Student: A tyrosine sits at the heart of this site, on a strand that pairs with a strand of a 75-residue minibinder. The target is a FAS1-like dehydratase domain-containing protein from Martelella.

Target sequence: MTGWHFRRDALGREVGPYSWTIEACRIAALCEAIGESSEIHFDEEAARRAGYAGIVAPPTFAHVIDEETARQAREQGNPTVLDLIGADLRHIVHGSETYDLFAPMLSGDTVTIRHRIDGFELKKGGALDLARVTSRIGHPERGLLTTLSRIYIHVRPEGAA

Starting binder: MEYREFEFSYTKEIDGYEVEYEYRGKIYPDPDADPIRYTVEIYGPFAFLIDLSEEEKKKRRNHILKAIHEYRKEQ

The two are predicted to dock like this:
Amino acid sequence: MTGWHFRRDALGREVGPYSWTIEACRIAALCEAIGESSEIHFDEEAARRAGYAGIVAPPTFAHVIDEETARQAREQGNPTVLDLIGADLRHIVHGSETYDLFAPMLSGDTVTIRHRIDGFELKKGGALDLARVTSRIGHPERGLLTTLSRIYIHVRPEGAA
Amino acid sequence: MEYREFEFSYTKEIDGYEVEYEYRGKIYPDPDADPIRYTVEIYGPFAFLIDLSEEEKKKRRNHILKAIHEYRKEQ
């Protein structure tokens, strides 16, 4: 069959759960890199005065969690989402990410991440192949913290039939 | 549809030549969403990612996250 389409046999599969305990130094590093300077992201006392049990991660920290757990998957010899759907970066020219922010992530939180391959769709007369993936980051007591919904797009390469 | 555009580029020396990779991004705010929602689209060559070191991948990702942060700060 063609080698440029996402692998449909991945439909409905889940990756994870993977767990990671959020470290204050990783929050600080991201905040410095993106220009976030509010003290609740750097100083435990400031966070406590603002009503948080720990240093507050910026909302986009979900990306750091995703990266860490992908590393864990590879270290354990487990497939990543991209492995399962047969993603080929040579055919991708577009991607999207949607963040839904339910509650903040804090330093010291042990969070889990699970990924579900939700669907595939051909668009533009079959010239585009889309894969939808949802990542859910949860906390054992506070529930769902963030979802990260992604669309990957393969473009039909020249010469493909 | 309202969106905010941002751009970033990435230069790498390959075989003595400077090669520039350009990316365009769009942030789609949804100020009435509950929970708070952001959608970001990135356009550009993804094949280059195969050759990036972990640090280079973080730099690329940080361009995107900085754009989201700047948008949030303005709200």

How do they meet?

Tutor: Every structure and binding verdict here is computed, not measured. The binder's third strand and its flanking loops follow target residues L89 to F102, while its helix lies against target I34, P59, T60 and H63.

Student: Does Y38→L/H69→N/R72→M represent an improvement in binding?

Tutor: Yes, a predicted improvement. On the strand, L38 keeps the backbone bond to target Y99 but leaves target L101, which M72 on the helix now reaches. N69 hydrogen-bonds to target E36 instead of G35. Methionine may suit the nonpolar patch better than arginine, but the pose also shifts and credit cannot be divided. This becomes the parent sequence.

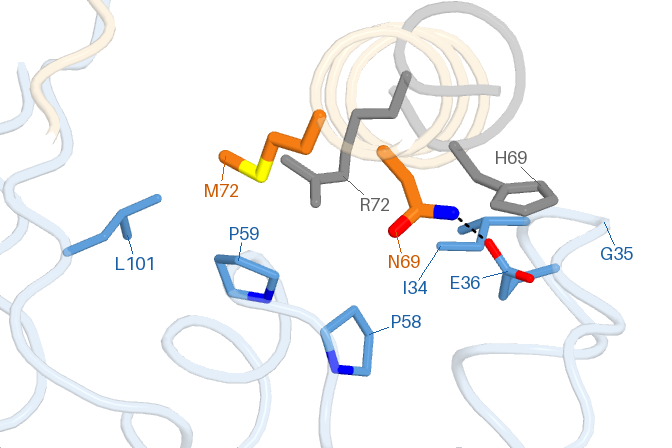
H69→N and R72→M near target E36, P59 and L101, with old side chains gray, new ones orange and target residues blue. In every panel, a dashed line is a polar contact in that particular model; the text goes by what most predictions agree on, which may be fewer bonds.

Student: Does A47→S/L49→E/K66→L retain less affinity than the parent sequence?

Tutor: Yes, it is predicted to retain less. In the loop, E49 brings a charge against nonpolar target V93. L66 spreads from target I34 to E36, while the binder's N69 loses both. Either change could be costly.

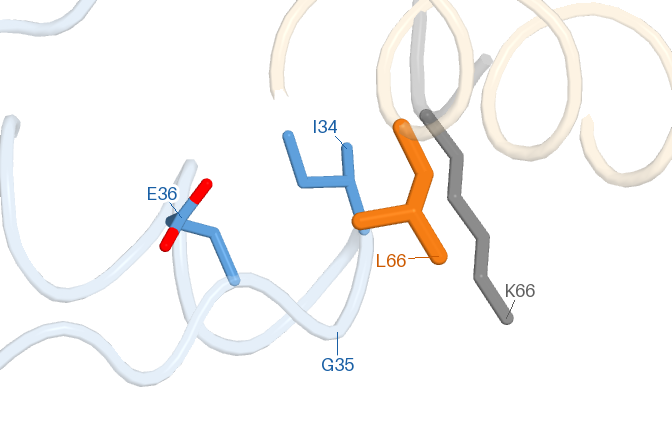
K66→L beside target I34 and E36.

Student: Might I36→Y/V40→K/K57→E be expected to bind more poorly?

Tutor: Yes, much poorer binding is expected, despite a new salt bridge from K40 on the strand to target E97. Y36 preserves the contacts with target L101, and E57 bonds to target H94 instead of the L89 backbone. Perhaps the salt bridge cannot repay the cost of stripping water from lysine.

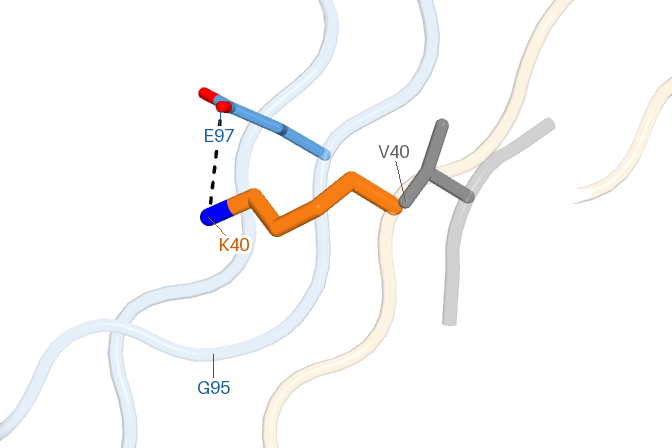
V40→K beside target G95 and E97.

Student: How would you tag P35→W/K66→M/I68→M: better, worse or tie?

Tutor: Worse, by prediction. In the loop, W35 gains a hydrogen bond to target D100 but loses proline's contact with L101. On the helix, M66 still meets target I34, while M68 keeps target Y99 and loses T60. The larger residues at 35 and 68 may fit less snugly.

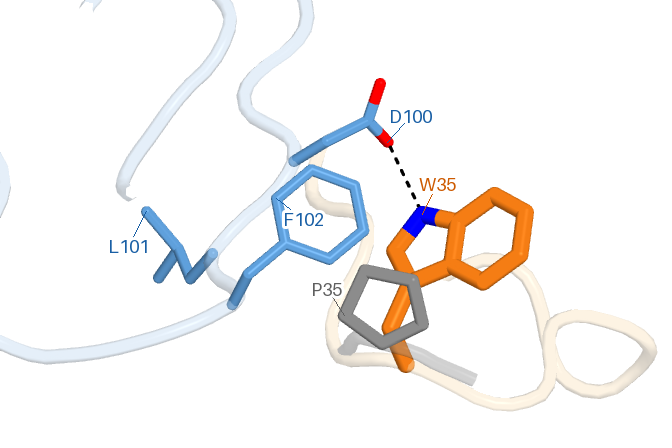
P35→W beside target D100, L101 and F102.

Student: Does V40→H/A47→Y/R61→Y make this a better binder?

Tutor: No, a far worse one in the model. H40 and Y61 both hydrogen-bond to target E97, but the helix loses its salt bridge from R61 to target E67. Y47 only grazes target V155. Lost charge pairing or crowding by two rings could be responsible.

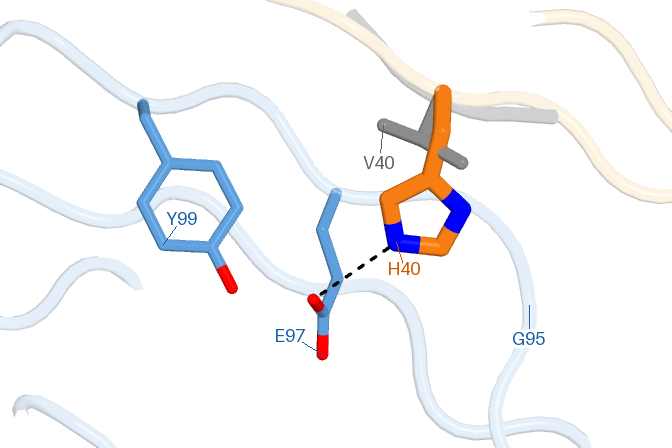
V40→H near target G95, E97 and Y99.

Student: Would you keep the I36→P/E41→N candidate or drop it?

Tutor: Either way; predicted binding hardly shifts, so the parent sequence stays. P36 stops packing against target L101 but keeps the backbone bond, which proline can accept through its carbonyl. N41 adds a hydrogen bond to target S96.

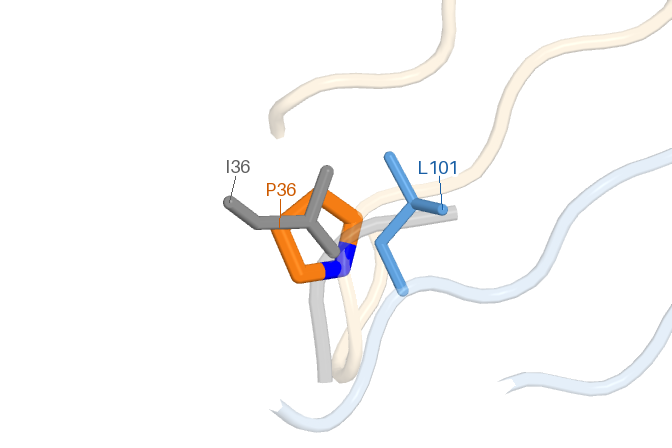
I36→P beside target L101.

Student: Is I36→E/I42→L an improvement?

Tutor: No; computed binding is neither better nor worse. E36 retains both contacts with target L101, suggesting a tolerant loop position. L42 settles against target G95 with a backbone bond, without evident benefit.

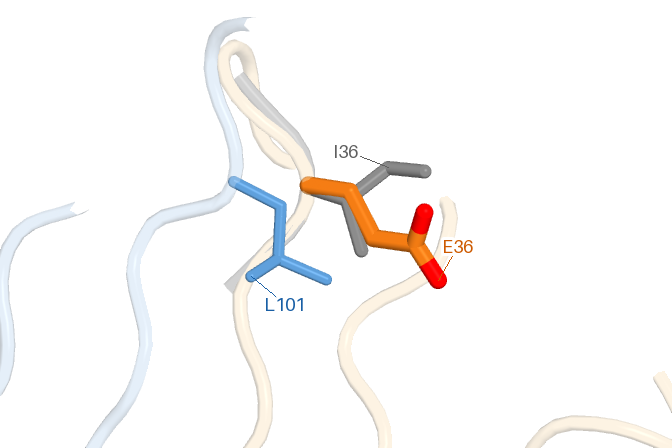
I36→E beside target L101.

Student: Does L49→I/N62→V/I68→Y retain less affinity?

Tutor: Yes, far less is predicted. I49 moves from target V93 to H91, and V62 meets target I34. Y68 leaves target T60 and Y99 for P59 and L101, both of which the binder's M72 loses as the pose shifts. The bulky ring may be displacing its helix neighbour.

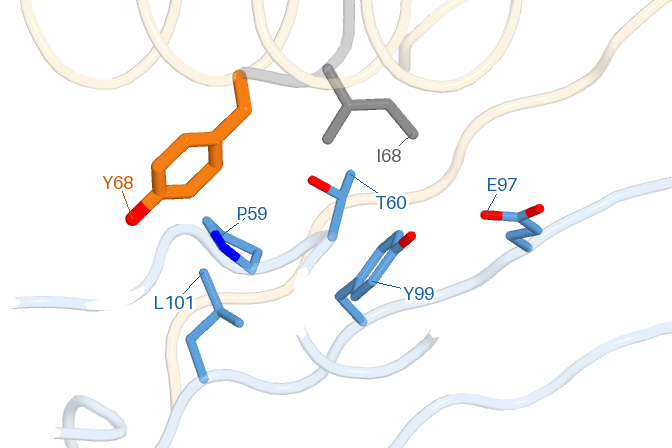
I68→Y among target P59, T60, Y99 and L101.

Student: Might L38→A/I42→V bind more poorly?

Tutor: Yes, much poorer binding is expected. Both strand residues make backbone bonds, to target Y99 and G95 respectively, though the binder's K57 loses target L89. The contacts explain little of so large a drop; alanine may leave a gap or weaken the strand.

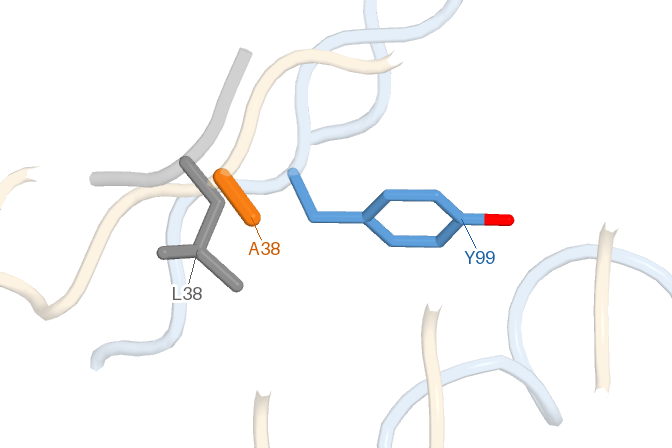
L38→A beside target Y99.

Student: Better, worse or tie for R37→F/L38→M?

Tutor: Worse, by a wide computed margin. F37 still rests on target T98 but cannot replace arginine's salt bridge to target D100. M38 adds packing against target Y99, so the missing charge pair is the likelier cause.

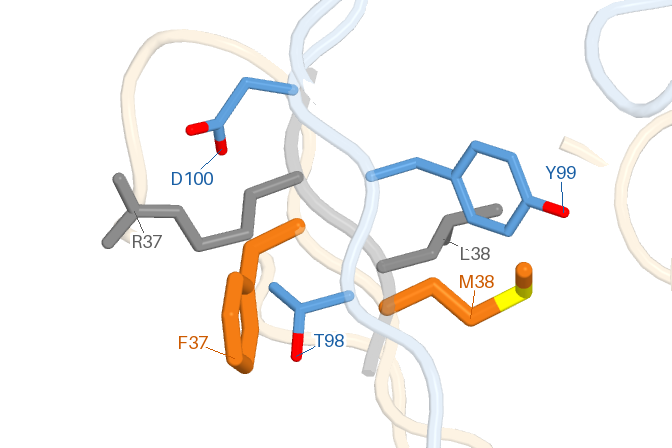
R37→F and L38→M along target T98, Y99 and D100.

Student: Does R37→L/E41→D/L49→Y make a better binder?

Tutor: No, a far worse one is predicted. The candidate cannot be placed reliably, so its contacts are unknown. Leucine removes the charge that pairs with target D100, but the other substitutions may contribute.

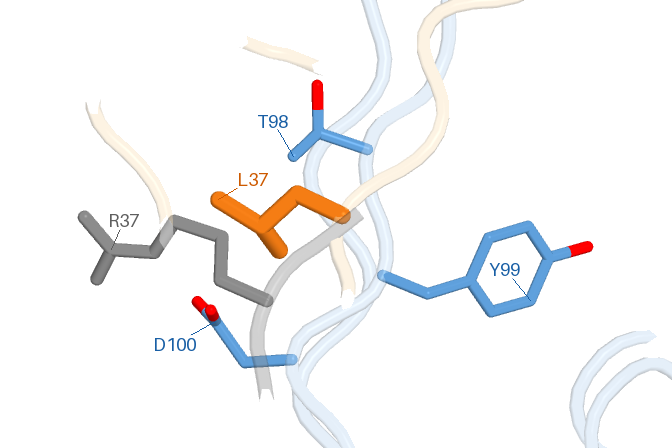
R37→L with target T98, Y99 and D100.

Student: Would you keep or drop L49→F/N69→E/M72→A?

Tutor: Drop it; modelled binding suffers greatly. F49 stays on target V93, and E69 trades the hydrogen bond with target E36 for bonds to T60. A72 loses methionine's reach to target P59 and L101, plausibly uncovering that nonpolar patch.

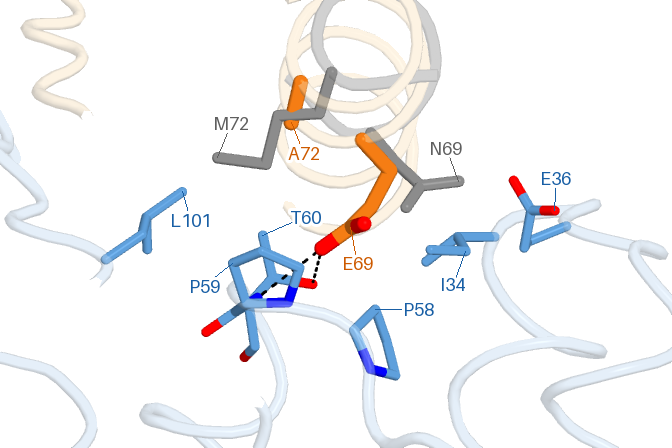
N69→E and M72→A near target E36, P59, T60 and L101.

Student: Does I36→P/L38→Y represent an improvement?

Tutor: Yes, the prediction improves. The restored Y38 packs against target L101, while P36 keeps just its backbone bond there. The binder's R37 gains packing on target D100, and its M72 on target Y99. Since P36 appears in an earlier tie, tyrosine's broad ring is the likelier contributor, though it is not isolated. Both enter the parent sequence.

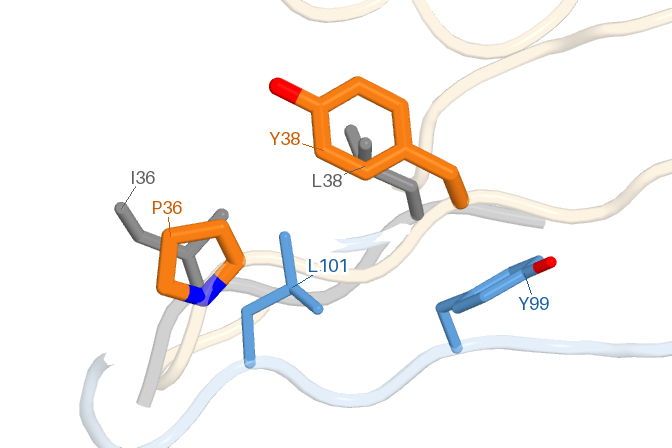
L38→Y and I36→P beside target Y99 and L101.

Student: Does A47→D/L65→V retain less affinity than this parent sequence?

Tutor: Yes, less in the model. D47 only brushes the target, as alanine does. On the helix, V65 keeps target T60 but exchanges H63 for I34. Valine's shorter reach and weaker helix preference could both matter.

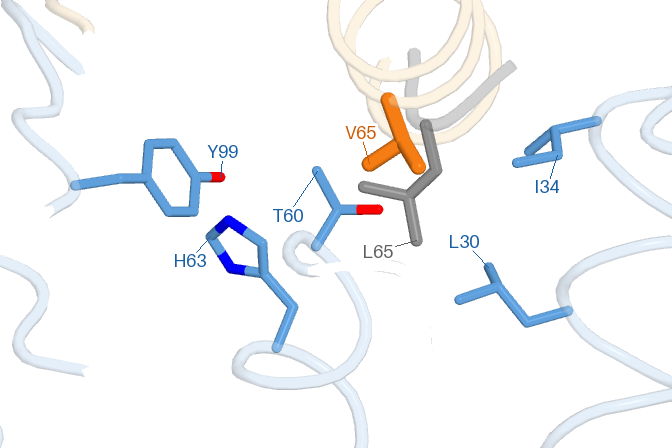
L65→V among target I34, T60 and H63.

Student: Might V40→L/F46→E/I68→V bind more poorly?

Tutor: Yes, poorer binding is expected. L40 keeps the backbone bond to target E97, and V68 stays on target T60. E46, however, loses the ring's packing against target I92 and V93, suggesting that a charge is ill suited to this loop position.

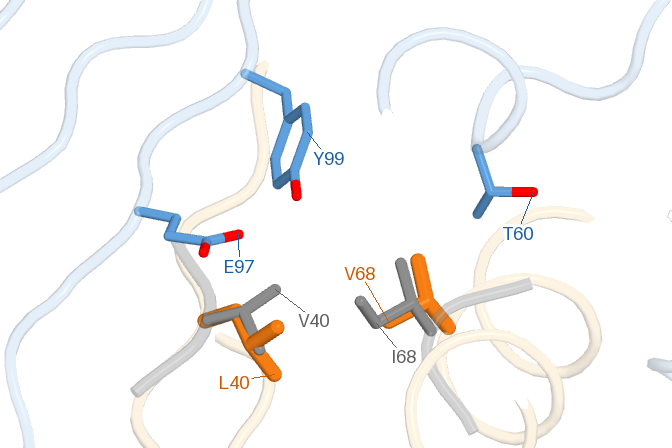
V40→L and I68→V near target T60, E97 and Y99.

Student: Which tag fits A47→F/I50→M/K73→H: better, worse or tie?

Tutor: Worse, as computed. F47 makes only glancing contact, while M50 adds a backbone bond to target L89 and packing on R90. H73 reduces the salt bridge with target E36 to a hydrogen bond, and the binder's I42 loses its bond to target G95. Those losses may outweigh the loop's gains.

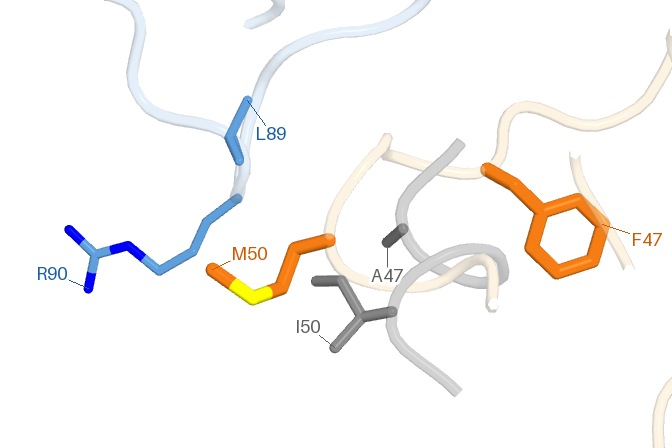
I50→M and A47→F near target L89 and R90.

Student: Does I42→G/L65→N/K66→L make the binder better?

Tutor: No, it is predicted to be worse. G42 lets go of target G95, perhaps because glycine loosens the strand. N65 hydrogen-bonds to target T60 but loses leucine's packing on H63, and L66 scarcely reaches target I34.

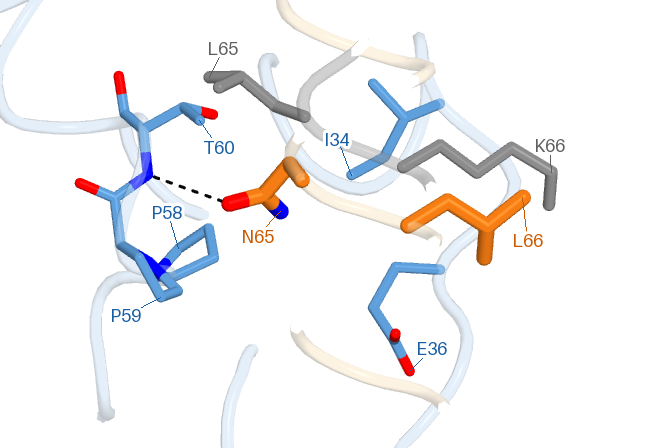
L65→N and K66→L near target I34, E36 and T60, with the old binder laid onto the new pose.

Student: Would you keep or drop G44→P/I50→E/R60→I?

Tutor: Keep it; predicted binding improves. P44 packs against target V93, which glycine only skims, and E50 moves from target L89 to the oppositely charged R90, though without a salt bridge. I60 has no lasting target contact. The binder's F46 gains target L128 and V155. Proline may help organize the loop, but none of the three is isolated. All join the parent sequence.

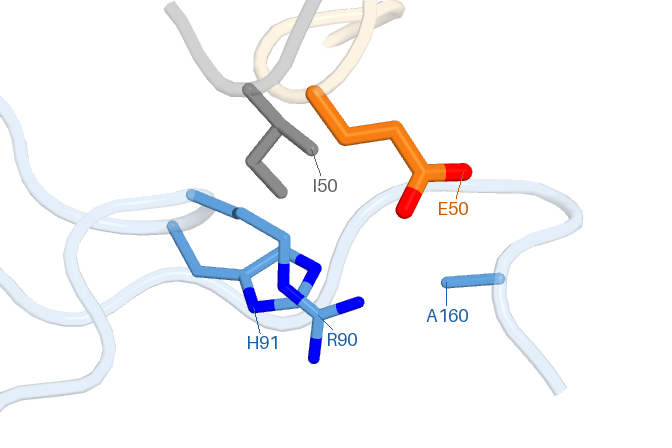
I50→E near target R90 and H91, with the old binder laid onto the new pose.

Student: Is R61→T/A67→I/N69→R an improvement?

Tutor: No, a large predicted regression, with no dependable pose to explain it. In the parent sequence, R61 hydrogen-bonds to target H63 and N69 to target E36, while A67 makes no steady contact. Threonine may be too short, or arginine too bulky, to preserve those bonds.

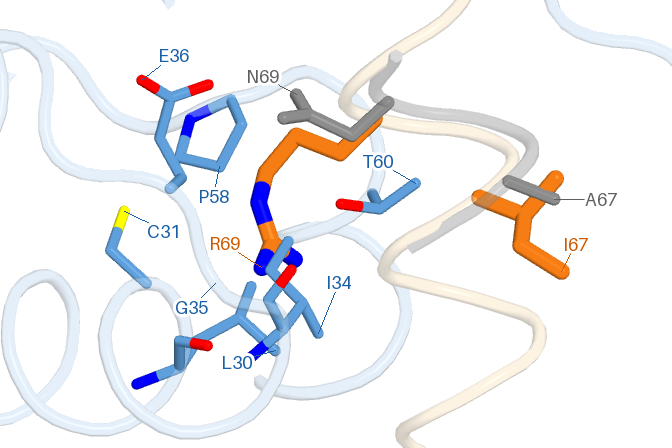
N69→R and A67→I near target I34, E36 and T60, with the candidate laid onto the earlier design's pose.

Student: Which design comes out best overall?

Tutor: The one carrying I36→P/G44→P/I50→E/R60→I/H69→N/R72→M, with tyrosine back at 38. It is predicted to bind far better than the start, with a confidently modelled interface.

Final binder: MEYREFEFSYTKEIDGYEVEYEYRGKIYPDPDADPPRYTVEIYPPFAFLEDLSEEEKKKIRNHILKAINEYMKEQ

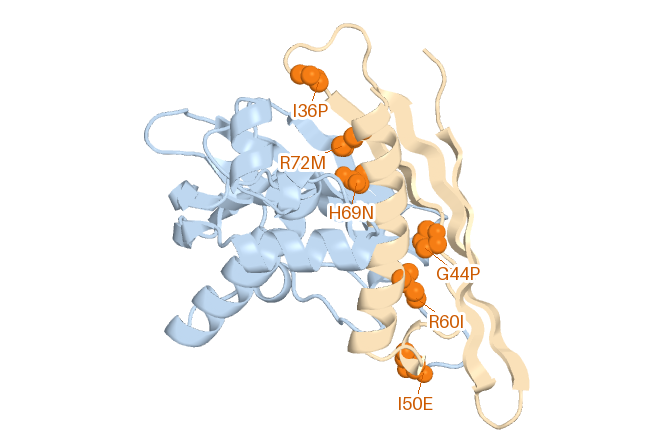
The final complex, with the target pale blue, the binder pale orange and side chains that differ from the start as orange spheres.

Student: So what does this target want from a binder?

Tutor: The predictions favor backbone pairing along target G95 to L101, with binder R37 opposite target D100, Y38 against target L101 and a compact valine at 40. Binder position 36 is more tolerant. In the following loop, they favor nonpolar P44, F46 and L49 around target V93, with E50 beside target R90.

On the helix, they favor L65 and I68 against target T60, M72 over target P59 and Y99, R61 bonding to target H63, and N69 and K73 engaging target E36. Because substitutions come in groups, these preferences are inferences. They argue against removing the binder's charge at 37, shrinking 38 or 72 to alanine, charging 46, or enlarging 40 or 68, even when new contacts appear in exchange.